Binding a nanobody to the RCK domain of YidE

A protein surface that mixes polar and hydrophobic groups poses a double problem: a binder has to cover the greasy side chains while replacing the water it strips from the polar ones. The site considered here, on the RCK C-terminal domain of the putative transport protein YidE from Escherichia coli O157:H7, was such a surface, with asparagine, histidine and aspartate lying among leucine, proline and valine. All structures and binding effects described below were predicted by computation, and none was measured.

The target sequence: QQHESSRTNGGALIKTINIRVENPNLHDLAIKDVPILNGDKIICSRLKREETLKVPSPDTIIQLGDLLHLVGQPADLHNAQLVIGQ

The starting nanobody: EVQLLESGGGEVQPGGSLRLSCAASGFTLGDNLMSWYRQAPGKQREWVSTIGRSGTTKYAESVKGRFTISRDNAKNTLYLQMSSLRAEDTAVYYCATRDLGRWDPLGDLYVYWGQGTLVTVKP

A model of the two together, with the target as the first chain:
Amino acid sequence: QQHESSRTNGGALIKTINIRVENPNLHDLAIKDVPILNGDKIICSRLKREETLKVPSPDTIIQLGDLLHLVGQPADLHNAQLVIGQ
Amino acid sequence: EVQLLESGGGEVQPGGSLRLSCAASGFTLGDNLMSWYRQAPGKQREWVSTIGRSGTTKYAESVKGRFTISRDNAKNTLYLQMSSLRAEDTAVYYCATRDLGRWDPLGDLYVYWGQGTLVTVKP
């Protein structure tokens, strides 16, 4: 209960989702160069490529087919799904 | 100004091969992501293959093992080698590149398209 309430403080509701990179236009871009992932709104906490899981940095190159673990507010994550994939 | 001109389409028998070309001007092809898309009559445009700046390639499942994307940076030209062609590969094929300087309001990239080249695989 307390864990849940700390995540709903004002506009600070934070959720996590896993999104597969399905947009071919994002292939071979660094995370910092993708506007929906650039900045403080969404944090990519993990990247899974095939069987390899890693903690990405802003310089990490994403590829088509990667699975991204994203943390952010629901509206921002919804927009990320529209651009990146499901 | 960015221009993309596809060529190499035509009619082939099932099981045949074709090589499509896309001549690029107004930018350095090897510095950019390049893609092939296709649109069959009455269907939505679908992604076929992509080659990234690093040279890493990706393919739609429907063409894996039959199509090969490549480029010749000296000629500023993108290629799609198609083999084992099937009737369902009949479509207008488009070359495309992303515009890294233009993002839409949702944060997606604007894409430059060629006019397309028709591939017809006979029944």

Residues are numbered sequentially along each chain, without an antibody numbering scheme.

In the starting model, the binder's CDR2 loop hydrogen-bonded to target Asp28 through Arg53 and Ser54, and to target His27 through Thr56. Binder Leu33 and Thr50 also rested against that histidine, while framework residues Trp47 and Lys58 met target Leu64. From CDR3, Leu100 and Trp103 covered a hydrophobic patch formed by target Leu26, Leu29 and Pro35. Each mutant was built on and compared with the current lead, which at first was this design.

With R98P+L109P, both in CDR3, the modelled interaction became much weaker. Binder Arg98 had hydrogen-bonded to the backbone of target Asn25 and His27 and lain against Asn25 and Leu29, while binder Leu109 had also touched Asn25. The mutant could not be placed reliably on the target, and this pair alone could not show which proline was responsible.

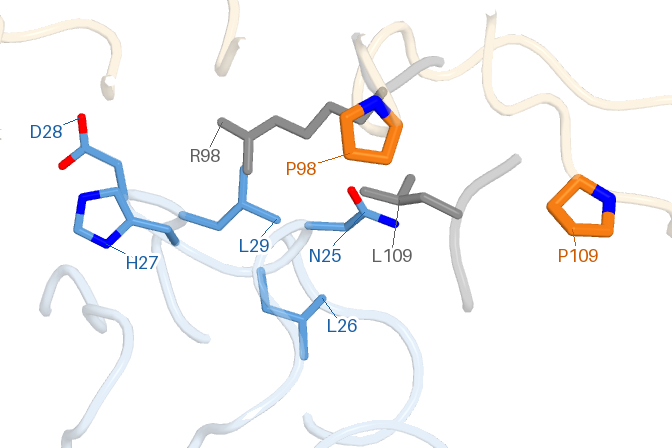
R98P+L109P laid onto the earlier pose near target Asn25, His27 and Leu29, with old side chains in gray, new ones in orange and target residues in blue. Here and below, any dashes link polar atoms that lie close in one sampled model; the discussion ignores those that don't recur across predictions.

R98P alone also weakened the modelled interaction greatly, leaving no dependable binding geometry. Proline has no hydrogen-bond donor and restricts the backbone, so lost bonds, an altered loop shape or both could have been the cause.

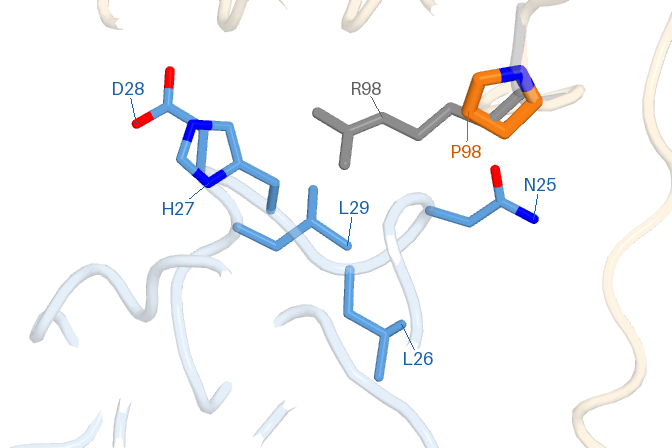
R98P superimposed on the earlier pose, beside target Asn25 through Leu29.

L109P alone made the modelled interaction much stronger, and this mutant became the current lead. Binder Pro109 sat against target Asn25 as the leucine had, and Leu33 in CDR1 lost its own contact with that asparagine, so the contacts did not explain the gain. The proline may have held CDR3 in a shape suited to the site.

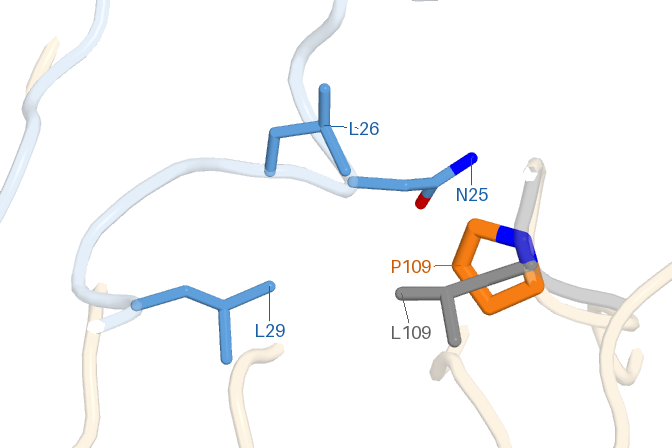
L109P with target Asn25, Leu26 and Leu29.

G107F, in CDR3, gave a much weaker modelled interaction. Binder Gly107 had grazed target Pro35 and Val83, and the phenylalanine only brushed Val83, although binder Trp103 gained contact with target Leu26. The ring found little surface to bury, and it may have denied the loop a turn that glycine makes easily.

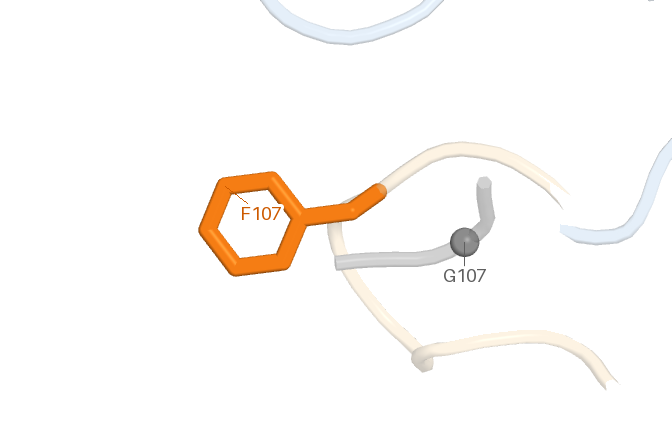
G107F, with the earlier binder laid onto the mutant's pose.

After P109S, the modelled interaction was far weaker. Binder Pro109 had leaned on target Asn25, whereas the serine mutant had no trustworthy placement. Serine is more polar and more flexible, so the result fitted the idea that proline supplied a useful restraint.

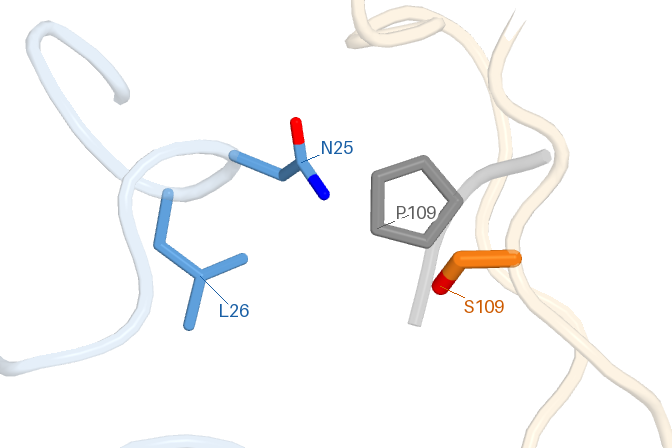
P109S overlaid on the earlier pose, next to target Asn25 and Leu26.

The CDR3 pair L106V+G107F sharply weakened the modelled interaction. Binder Leu106 had only skimmed target Asn79 and Val83, binder Gly107 had been similarly peripheral, and the new contacts were uncertain. Since G107F had been damaging alone, the valine's share could not be judged.

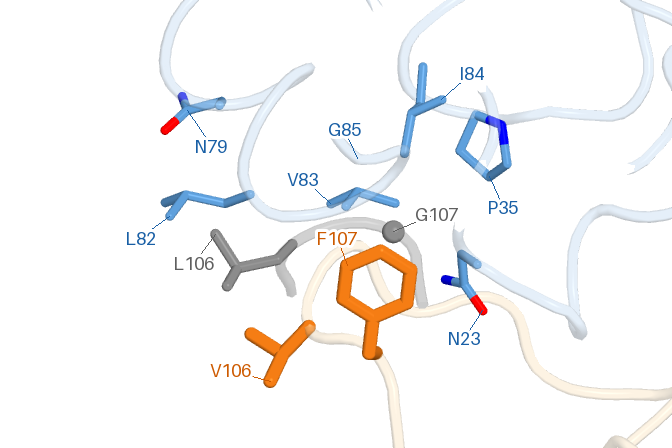
L106V+G107F on the earlier pose, with target residues including Pro35, Asn79 and Val83.

T56S+R98P left the modelled interaction much weaker. In the current lead, binder Thr56 made only glancing contact with target His27, Asp28 and Gln63, while Arg98 still bonded to the target backbone. No reliable complex emerged. The earlier mutants made R98P the likelier cause, but T56S was never tested separately.

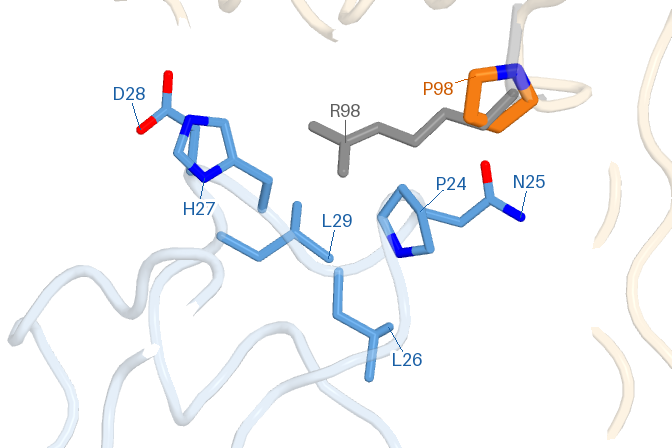
The R98P change of this pair, laid onto the earlier pose near target Pro24 through Leu29.

Changing CDR2 with G52S+S54T made the modelled interaction far weaker. Binder Gly52 had lightly touched target His27 and Asp28, and binder Ser54 had hydrogen-bonded to Asp28. Both changes added bulk and may have crowded the loop against the target, though the mutant's position was too uncertain to confirm this.

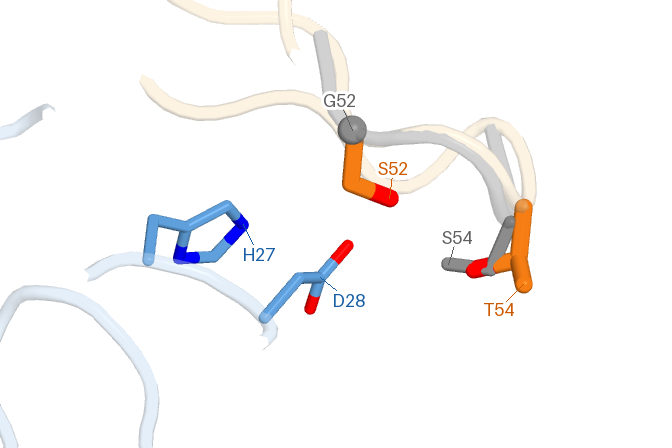
G52S+S54T superimposed on the earlier pose at target His27 and Asp28.

T56Q produced a large weakening of the modelled interaction, with no credible docked arrangement. The faint contacts of binder Thr56 with target His27, Asp28 and Gln63 did not account for so large an effect. Perhaps the short, branched threonine supported CDR2 in a way that a long glutamine could not.

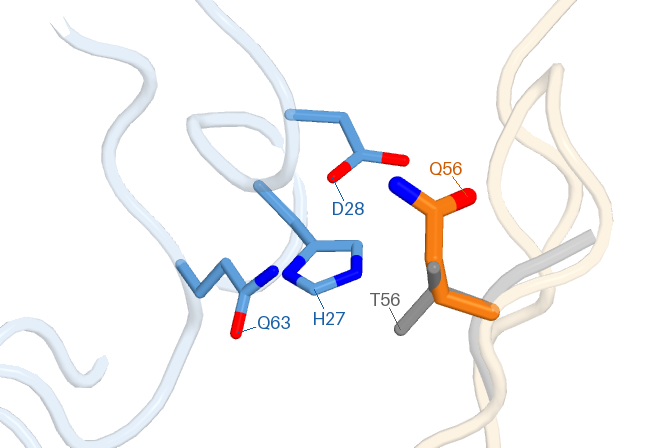
T56Q on the earlier pose, with target His27, Asp28 and Gln63.

With the framework change K58L, the modelled interaction again became much weaker. Binder Lys58 had stretched along target His27 and Leu64 and hydrogen-bonded to the Leu64 backbone. The mutant could not be positioned with confidence, but a shorter, branched leucine plausibly lacked the reach of lysine, as well as its polar tip.

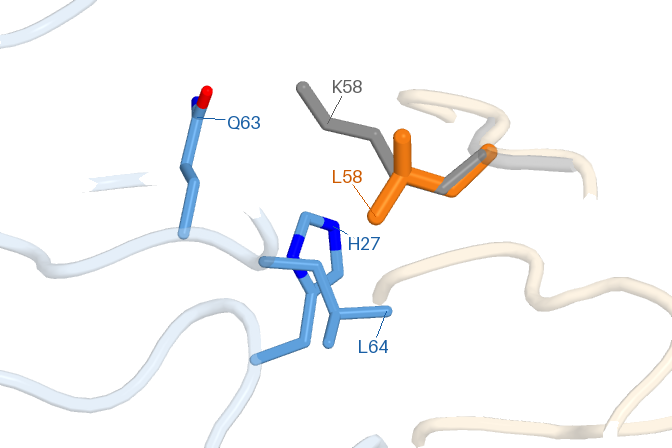
K58L overlaid on the earlier pose beside target His27, Gln63 and Leu64.

R98P+D108F strengthened the modelled interaction greatly, and both changes joined L109P in the current lead. In CDR3, Asp108 had hydrogen-bonded to target Asn23, whereas Phe108 lay against the helix residues Leu82 and Val83 of the target. Binder Pro98 gave up the arginine's hydrogen bonds but stayed in touch with target Asn25. Elsewhere, binder Trp103 gained contact with target Leu26 and Leu29, and binder Leu33 exchanged target His27 for Asn25.

This design differed from the R98P+L109P mutant only at position 108, so with both prolines present, the phenylalanine made the difference. Burying an aromatic ring against hydrophobic side chains was the likely reason. Whether Pro98 helped or was merely tolerated remained open, because Phe108 was never paired with Arg98.

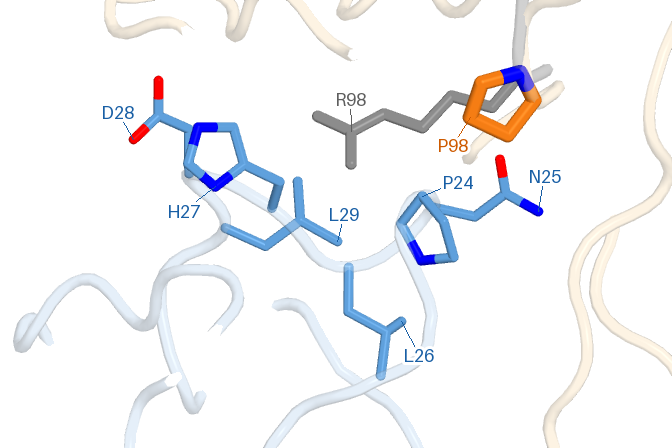
The R98P change of this pair, with target Asn25, His27, Leu29 and their neighbours.

Under W103V, the modelled interaction grew far weaker. Binder Trp103 had spanned target Leu26, Leu29 and Pro35, and without it the nanobody had no well-defined position. Valine is hydrophobic too, but was probably too small to cover that patch.

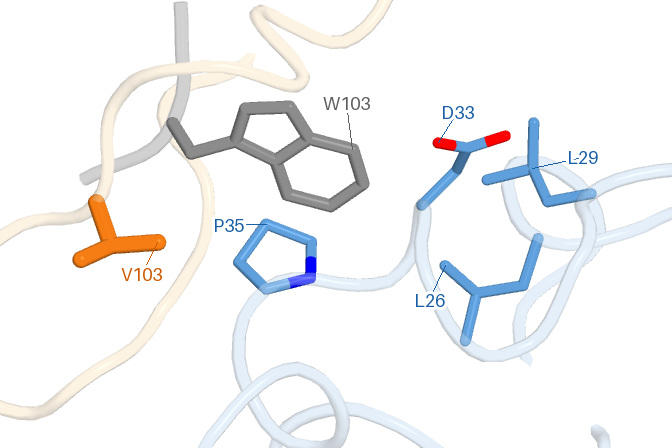
W103V with target Leu26, Leu29, Asp33 and Pro35.

G55I+G107A weakened the modelled interaction severely. Binder Gly55 in CDR2 had just reached target Asp28, and Gly107 had just reached target Val83, so little direct contact was at stake. The new arrangement was uncertain. Either loop may have needed backbone angles that glycine adopts more readily than other residues.

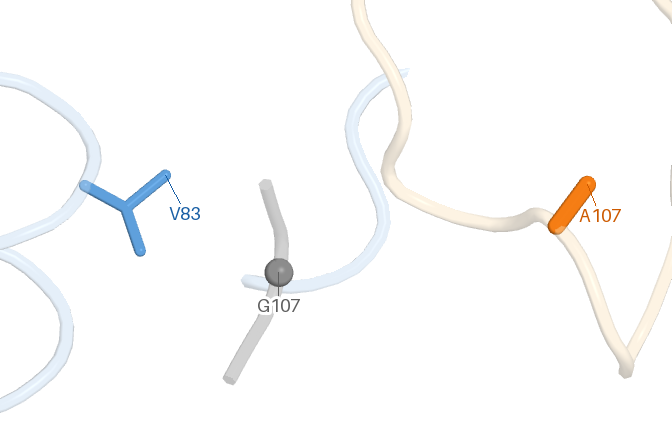
The G107A change of this pair, laid onto the earlier pose near target Val83.

For K58Y+F108N, the result was a much weaker modelled interaction. Binder Tyr58 kept the lysine's contacts with target His27 and Leu64, and binder Leu33 gained contact with that histidine. Binder Asn108 hydrogen-bonded to target Asn23 and still touched Val83, but no longer covered Leu82. The loss of hydrophobic burial was a plausible cause, although the two changes were not separated.

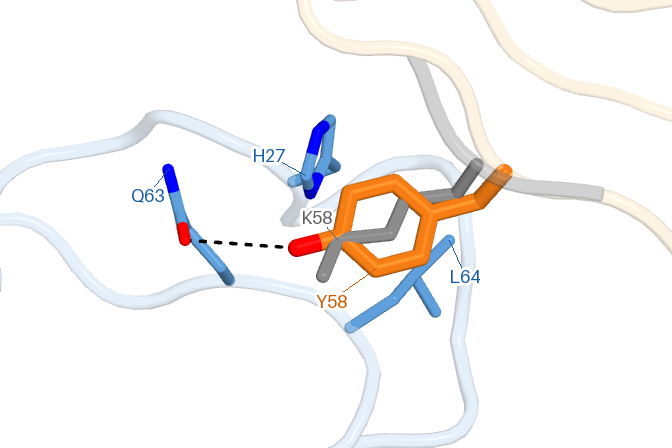
The K58Y change of this pair, beside target His27, Gln63 and Leu64.

G52N+G55I made the modelled interaction much weaker. Where both glycines had made only light contact, binder Asn52 bonded to the backbone of target His27 and pressed against Asp28, while binder Ile55 found no lasting partner. Meanwhile, the backbone hydrogen bonds linking binder Arg53 and Ser54 to target Asp28, and binder Thr56 to target His27, disappeared. Binder Leu33 gained contact with His27, but the new contacts apparently could not repay the disruption of the CDR2 network.

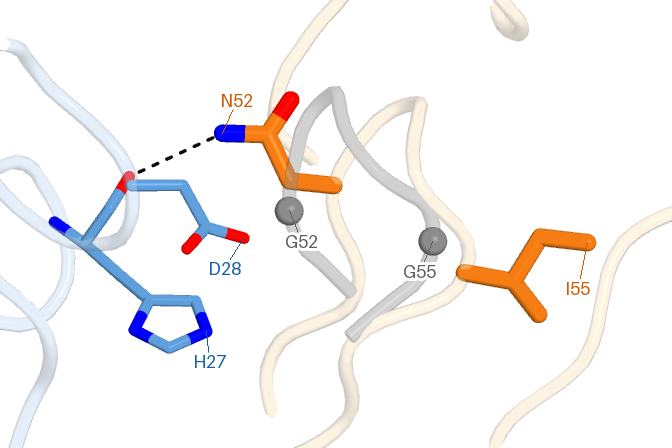
G52N+G55I with target His27 and Asp28.

K58E weakened the modelled interaction, clearly though less drastically. Binder Glu58 remained against target Leu64 but lost the lysine's contact with His27, which binder Leu33 now touched. The shorter side chain may have been responsible, and a negative charge may have been unwelcome at a site containing target Asp28.

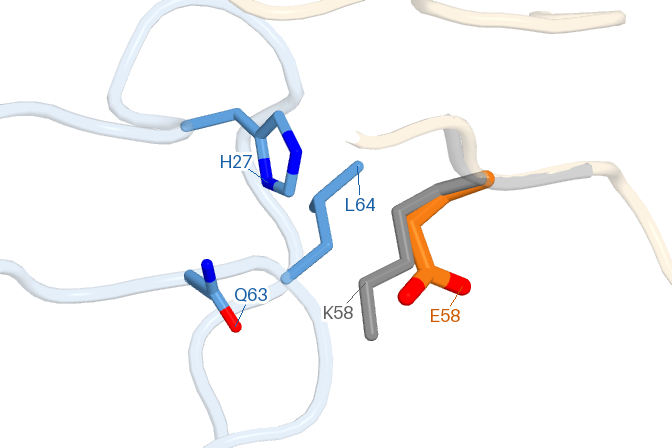
K58E near target His27, Gln63 and Leu64.

G101Y+W103R, both in CDR3, led to a far weaker modelled interaction. Binder Gly101 had made no consistent contact with the target, whereas binder Trp103 had lain across target Leu26, Leu29 and Pro35. Where the mutant sat could not be established. A charged, flexible arginine was probably a poor substitute for a broad ring on that hydrophobic patch, in keeping with the result for W103V, although the added tyrosine may also have disturbed the loop.

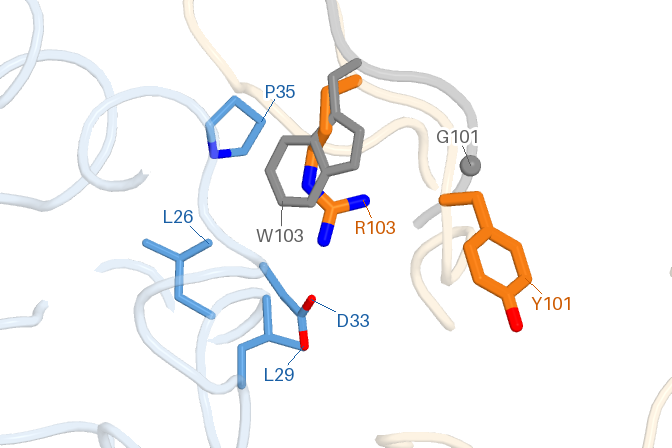
G101Y+W103R with target Leu26, Leu29, Asp33 and Pro35.

With K58H, the modelled interaction was weaker, though by a smaller margin. Binder His58 touched target Leu64 and hydrogen-bonded to its backbone, yet it no longer lay against target His27, and binder Thr56 lost its backbone hydrogen bond to that residue. As with glutamate, holding Leu64 alone seemed insufficient.

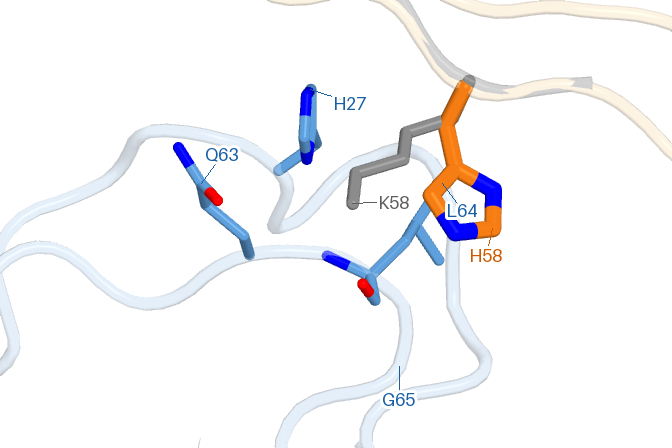
K58H with target His27, Gln63, Leu64 and Gly65.

The best design of the series therefore carried R98P+D108F+L109P. Its modelled interaction was much stronger than that of the starting nanobody, and its interface was predicted with confidence.

Its sequence: EVQLLESGGGEVQPGGSLRLSCAASGFTLGDNLMSWYRQAPGKQREWVSTIGRSGTTKYAESVKGRFTISRDNAKNTLYLQMSSLRAEDTAVYYCATPDLGRWDPLGFPYVYWGQGTLVTVKP

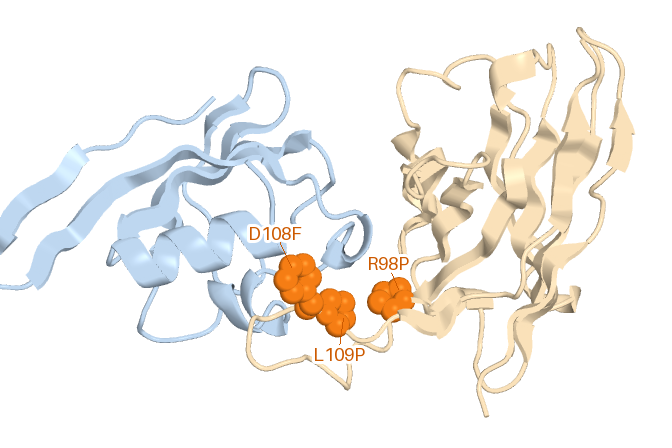
The final complex, with the target in pale blue, the binder in pale orange and the side chains of R98P+D108F+L109P as orange spheres.

For this target, the predictions favored large aromatic side chains in CDR3 over the hydrophobic patches: Trp103 on target Leu26, Leu29 and Pro35, assisted by binder Leu100, and Phe108 on target Leu82 and Val83. They preferred proline to leucine or serine at binder position 109, beside target Asn25. Proline at position 98 fared well only in the company of Phe108, while arginine was preferred there when Asp108 remained.

At the polar loop around target His27 and Asp28, the predictions favored an unchanged CDR2, with Arg53, Ser54 and Thr56 supplying hydrogen bonds. Nearby, the framework kept Trp47 against target Pro24 and Leu64, and did best with the long side chain of Lys58 bridging target His27 and Leu64. The changes the predictions disfavored included replacing binder Trp103 and adding bulk at binder glycines 52, 55 and 107, though of those glycines only Gly107 was tested alone.